Substitutions in a nanobody designed against the ATP synthase epsilon chain

The target is the ATP synthase epsilon chain from Planctomycetota.

Target sequence: MADLRLVLVTPEKTLFDRPVASLQVPLFDGGAGVYPGRAPLVGRLGAGVLRLRGAGGESESYFIDGGFVQVKGPVVSVLTNSAVECGQISRRVAQQQLSAVLAERAALDEEYRSKARRIETARRRLQAAGRE

Starting nanobody, numbered sequentially along the chain: QVQLVESGGGLVQAGGSLRLSCAASGSISNILAMGWYRQAPGKQRELVAAILFNDNPLYADSVKGRFTLSRDNAKNTVYLQMNSLKPEDTAVYYCNVELGDSYWGQGTQVTVSS

A model of the two together, with the target as the first chain:
């Protein structure tokens, strides 16, 4: 009976601010935060798919590039640098992006760590691109 | 490119205080979060405190009430005031900036003696 509200924001703008019936967020450790439920009050998010079901039964999915989730009462705030609806992701373009990141050279430890993170993000974006 | 400059670590007796600072410079538009993680020998890096772009702070349960995170927006600098330090707080503390990718400082040692 408690109405859950999702607020999906970037530093520049609010992308989504509506009631939702249910919500799954991609946790940093690879698990899923599920709302309503016994999800963490605050958590770090990984790159992955945020899934929601709207109050009218509609399903929506967004690919987010990491971030944080905060819960304050019925409001779940997801703070991220970018979000794109999964249906808007071109599988061909996502594959090209993955191939490009894989081909990058890294010589320093920080460059290797950055490349590894970007590979994982690109891989998950390709997976989120959906049906062929 | 982002540069992070950490300072303020050192050796302190249990019950003492230290103040860490981290200044970010370079291409730092649209910072999602700034803060600190720590890693003790043989342990995984864990969140200590972070401040998000909506000015909400996050703290690990183990440091709540003892550590205070603050920010100087004009300098893109965050400060971690660490009070009532315990030997369990001994670790390398890393500054972190989230900008779509993660940027990390070199780390500063904090050692709390009995």

All structures and binding outcomes here are computed predictions, not measurements.

1. The starting design, our first reference, receives I31V in CDR1 and N56M in CDR2. Predicted binding is essentially unchanged. One substitution trims a branched side chain and the other replaces a polar amide with a flexible, hydrophobic group. Neither design can be placed reliably on the target, so there are no contacts to compare, and the reference stays.

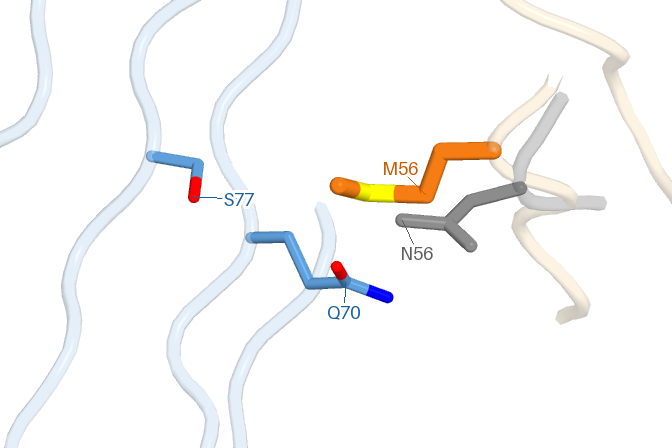
N56M near target Q70 and S77, with the old side chain in gray, the new one in orange and target residues in blue. In every panel, a dashed line is a polar contact in that particular model; the discussion ignores those that don't recur across predictions.

2. L52Y and F53Y, both in CDR2, give a predicted loss. Tyrosine adds bulk at position 52 and a hydroxyl at both positions. With the binding mode still uncertain, contacts cannot explain the result, and the pair is dropped.

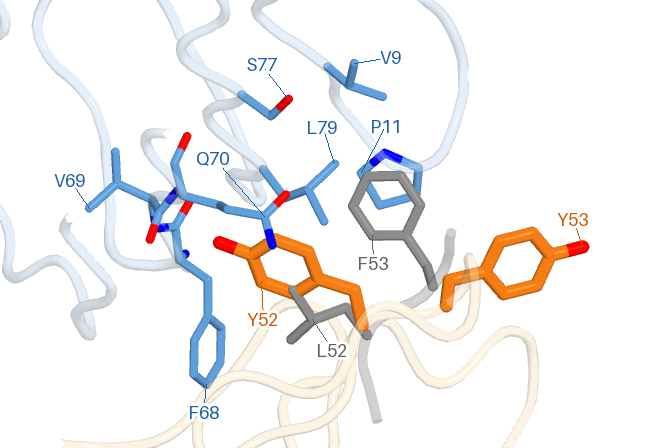
L52Y and F53Y with target residues including P11, F68 and L79.

3. With N54Q in CDR2 and G100S in CDR3, the nanobody is predicted to bind more weakly. Glutamine extends the amide's reach and serine restricts a flexible backbone, but no dependable complex shows whether either matters. Neither is kept.

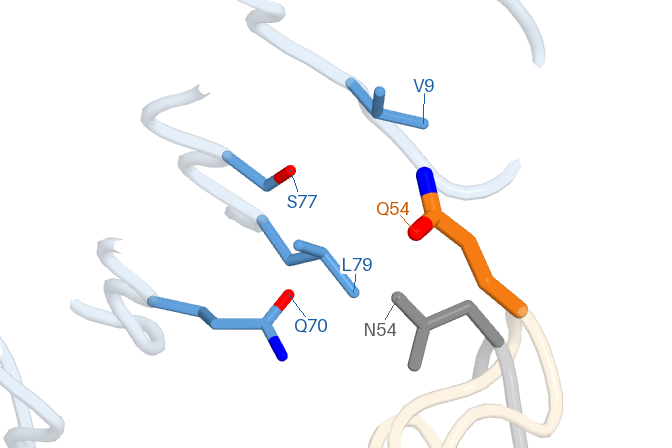
N54Q beside target V9, Q70, S77 and L79.

4. This step combines N30W in CDR1 with S102W in CDR3, and the result is a predicted loss. Two small polar side chains become large aromatic ones without settling the nanobody into a defined site. The starting design remains the reference.

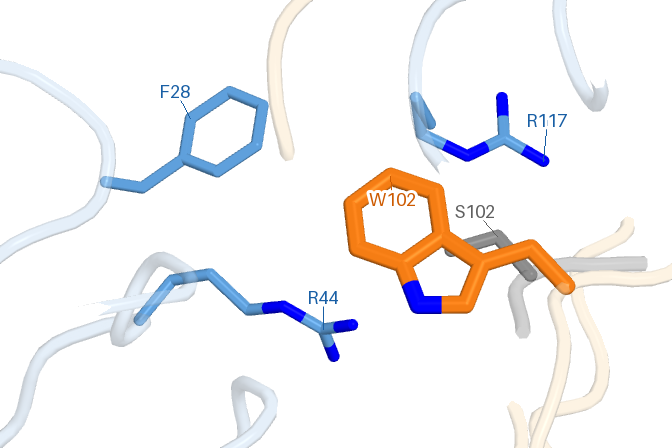
S102W with target F28, R44 and R117.

5. N56M in CDR2 and L99K in CDR3 bring a predicted gain. The complex now has a credible arrangement, in which M56 rests against target Q70 and K99 just reaches target N81. Since N56M accompanied no change in step 1, it is tempting to credit the lysine, but that step also carried I31V, so neither effect is isolated. Both substitutions enter the new reference.

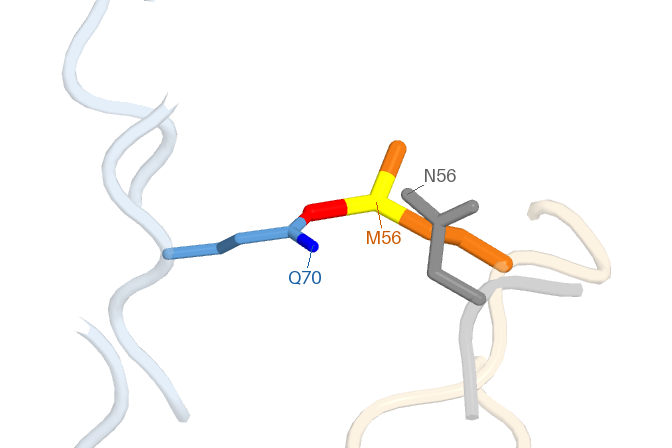
N56M next to target Q70.

6. L52R and M56L, both in CDR2, cause a large predicted loss. In the reference, L52 lies against target F68 and L79, and M56 against target Q70. The variant has no reliable placement. A charged arginine is plausibly a poor partner for that hydrophobic patch, although the branched leucine at position 56 may contribute. The reference stands.

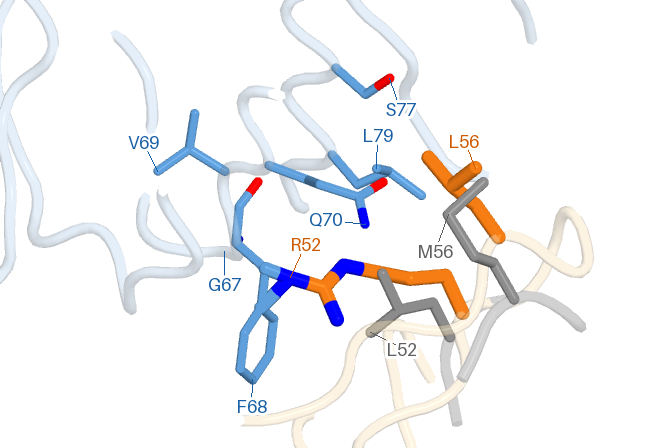
L52R and M56L with target residues including F68, Q70 and L79.

7. Pairing A33P in CDR1 with L52R in CDR2 yields a design predicted to bind much more weakly. A33 and L52 both contact target F68 in the reference, and after substitution the binding mode is undefined. Two large losses sharing L52R cast suspicion on the arginine, but proline also constrains the backbone and removes its amide hydrogen. Both are discarded.

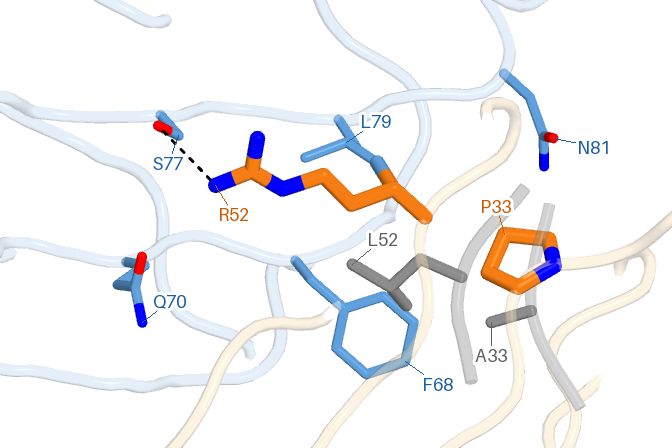
L52R and A33P with target residues including F68, L79 and N81.

8. L58R in CDR2 and G100F in CDR3 lead to a large predicted loss. L58 had covered target V42 and F68, while G100 only grazed target D65 and N81. The variant cannot be positioned with confidence and is set aside. Charge against a nonpolar surface is a reasonable explanation, though the added ring at position 100 cannot be excluded.

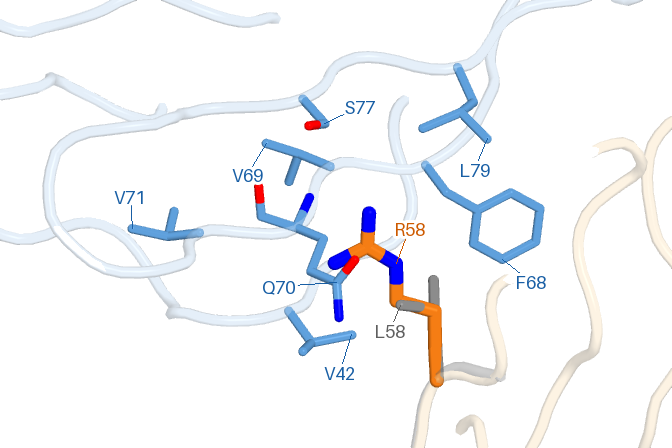
L58R, laid onto the reference pose, with target residues including V42, F68 and Q70.

9. The substitutions are L32V in CDR1 and F53M and Y59D in CDR2, and the nanobody is predicted to bind far more weakly. In the reference, L32 nestles against target F68, L79, T80 and N81, and F53 against target V9, T10, P11 and L79. Y59 has no consistent partner. Shortening the leucine and removing the phenyl ring probably undermine this packing, but the variant gives no trustworthy complex to check. None is retained.

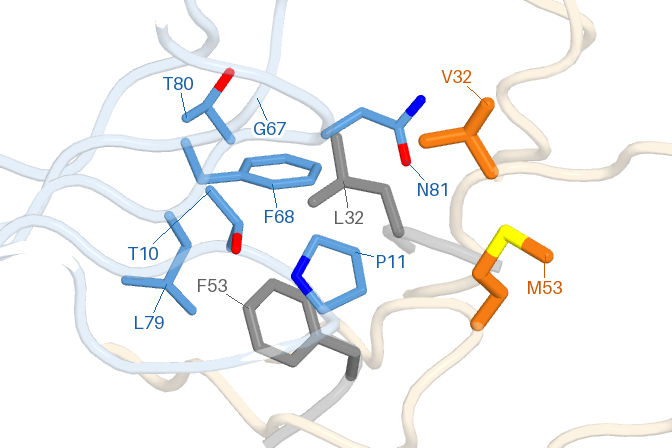
L32V and F53M with target residues including P11, F68, L79 and N81.

10. A50V in CDR2 with G100T in CDR3 produces a predicted loss. V50 reaches target F68, whereas A50 had no steady contact. T100 brushes target N81 and R117, where glycine brushed D65 and N81, and the backbone of binder K99 gains a hydrogen bond to target N81. These added contacts do not explain the loss, and the reference is unchanged.

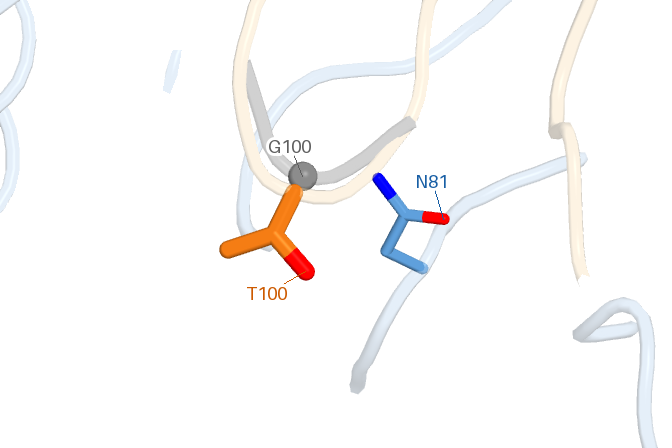
G100T beside target N81.

11. With L52A in CDR2 and E98D and S102D in CDR3, the design is predicted to bind more tightly. A52 gives up leucine's packing against target F68 and L79, keeping only a light touch on L79. Meanwhile binder A50 and M56 meet target F68, and binder L58 meets target G43, so the smaller residue may let its neighbours settle closer. Position 98 trades a salt bridge with target R44 for a hydrogen bond to target N81. D102 lies against target R117 and pairs with its positive charge, where serine made only glancing contact. The credit cannot be divided, and all three pass into the new reference.

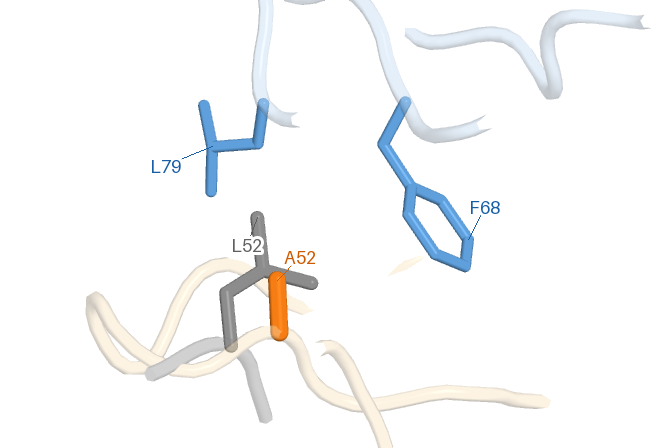
L52A with target F68 and L79.

12. I31V and L32I, neighbours in CDR1, result in a predicted loss. Position 31 loses its faint contact with target P11, and I32 keeps target N81 but leaves F68, L79 and T80. The nanobody shifts, taking M56 away from target F68 and Q70. New contacts, including a salt bridge from D98 to target R44, apparently do not compensate. Isoleucine branches nearer the backbone than leucine, so shape may matter here as well as hydrophobicity. The pair is not adopted.

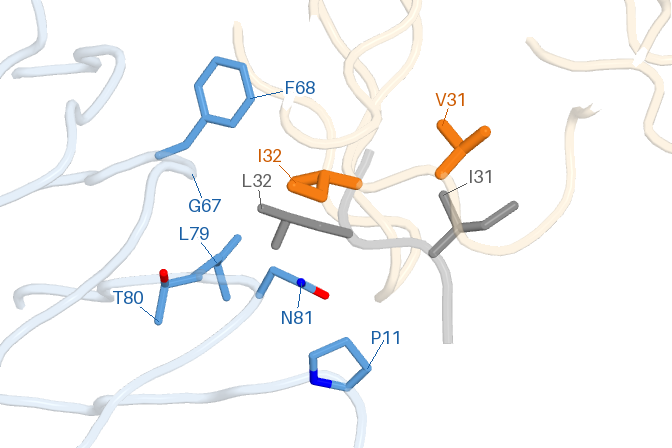
L32I and I31V with target residues including P11, F68, L79 and N81.

13. For L32E in CDR1 and A50P in CDR2, the predicted loss is large. Both original residues contact target F68, and L32 also reaches target L79, T80 and N81. The variant has no well-defined binding mode. Burying a carboxylate on this surface is likely to be costly, and proline may distort the backbone at position 50. The reference holds.

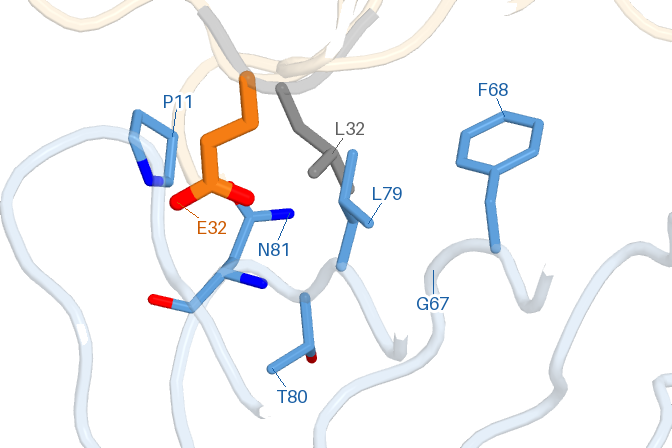
L32E, laid onto the reference pose, with target residues including F68, L79, T80 and N81.

14. I31V in CDR1 and P57I in CDR2 give a predicted gain. Before and after, position 31 only skims target P11 and position 57 only skims target V42. Binder D102 loses its packing against target R117 but keeps the salt bridge. The contacts do not account for the gain, though the presence of I31V here suggests that L32I was the trouble in step 12. This design becomes the reference.

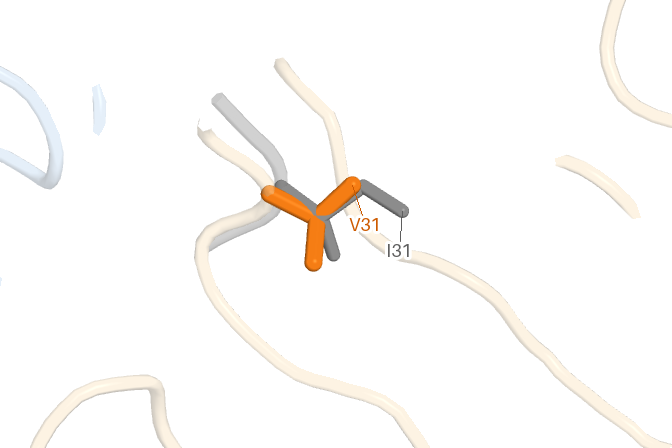
I31V, with no target residue near enough to be drawn.

15. G100H and D102Q, both in CDR3, make a nanobody predicted to bind more tightly. H100 preserves the backbone hydrogen bond that glycine makes to target N81 in the reference and adds packing against that residue. Q102 lies along target R117 without aspartate's salt bridge, which neighbouring binder D101 now supplies. The loop thus seems to gain packing while keeping its charge pair. Both substitutions are carried into the new reference.

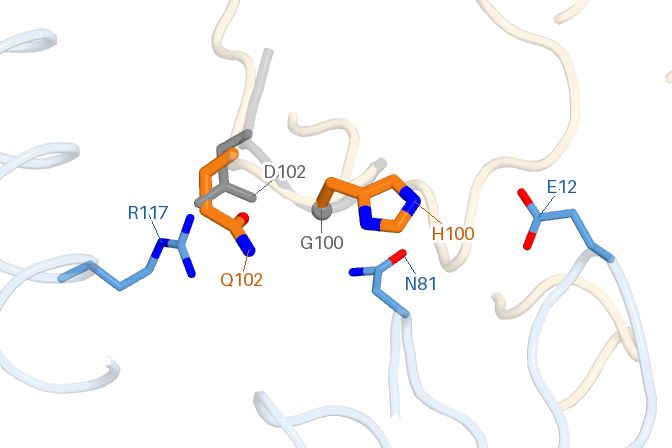
G100H and D102Q with target E12, N81 and R117.

16. F53H in CDR2 and D101R in CDR3 bring a predicted loss. H53 still meets target P11 and L79 but loses V9 and T10, consistent with a smaller, more polar ring covering less of the patch. R101 has no stable contact, and the salt bridge to target R117 is gone, as expected when an acid becomes a base. Either change could be responsible, and neither is kept.

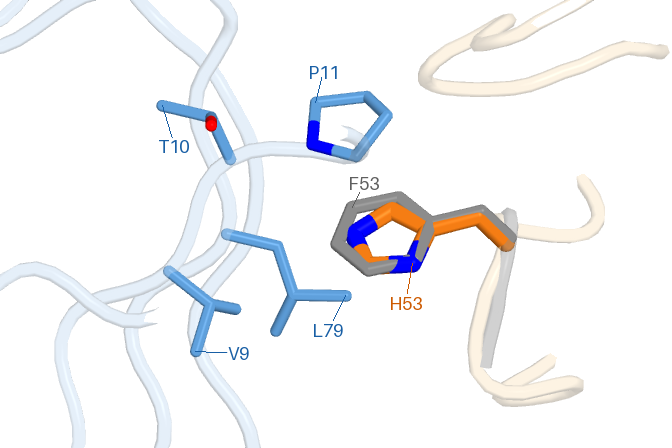
F53H with target V9, T10, P11 and L79.

17. Carrying L32N in CDR1, L58E in CDR2 and Q102W in CDR3, the design is predicted to bind much more weakly. N32 leaves target F68 and L79 for G66 and G67, forming hydrogen bonds with target D65 and N81. E58 keeps target G43 and F68 and bonds to the backbone of R44, but loses V42. W102 adds contact with target F28 and a backbone hydrogen bond to target R117. Elsewhere some contacts form, but binder N30, R45 and N54 lose their links to target E12, E110 and Q70, respectively. The new polar contacts appear to be a poor exchange for leucine packing, and the variant is dropped.

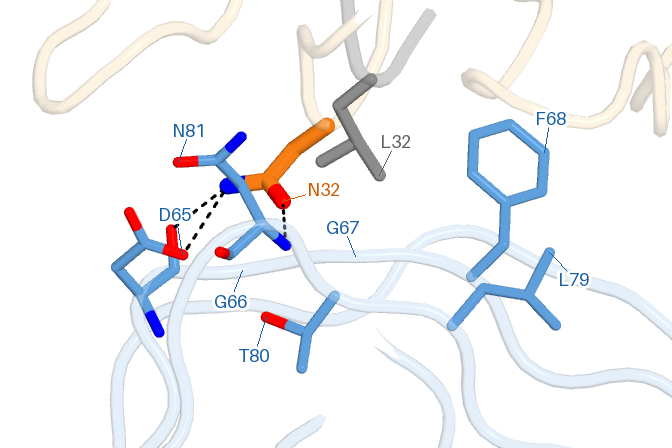
L32N with target residues including D65, G66, G67, F68 and N81.

The best design overall is the reference from step 15, which has a confidently modelled interface and is predicted to bind far more tightly than the start. It differs from the start by I31V, L52A, N56M, P57I, E98D, L99K, G100H and S102Q.

Final sequence: QVQLVESGGGLVQAGGSLRLSCAASGSISNVLAMGWYRQAPGKQRELVAAIAFNDMILYADSVKGRFTLSRDNAKNTVYLQMNSLKPEDTAVYYCNVDKHDQYWGQGTQVTVSS

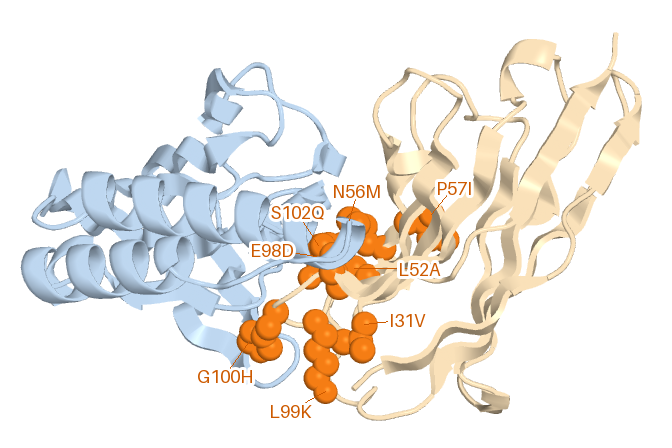
The whole final complex, with the target in pale blue, the binder in pale orange and side chains that differ from the start as orange spheres.

The predictions favor a binder that covers the target's strand surface around V9, V42, F68 and L79 with well-fitted hydrophobic side chains. These are leucine at binder positions 32 and 58, phenylalanine at 53 and methionine at 56, with small alanines at 33, 50 and 52. Polar partners surround that core: binder N54 hydrogen-bonds to target Q70, binder D98 and H100 engage target N81, and binder D101 and Q102 offer target R117 a negative charge and a packing surface. The framework contributes too, with Y37 and L47 against target R44, and R45 and W104 bonded to target E110 on a helix.

Because the substitutions were made in groups, the cautions are inferences. The predictions disfavor charge at binder positions 32, 52 and 58, proline at 33 or 50, tryptophan at 102, and even conservative replacement of L32 or F53. They favor keeping an acidic residue within reach of target R117, and adding hydrogen bonds only where the hydrophobic core stays intact.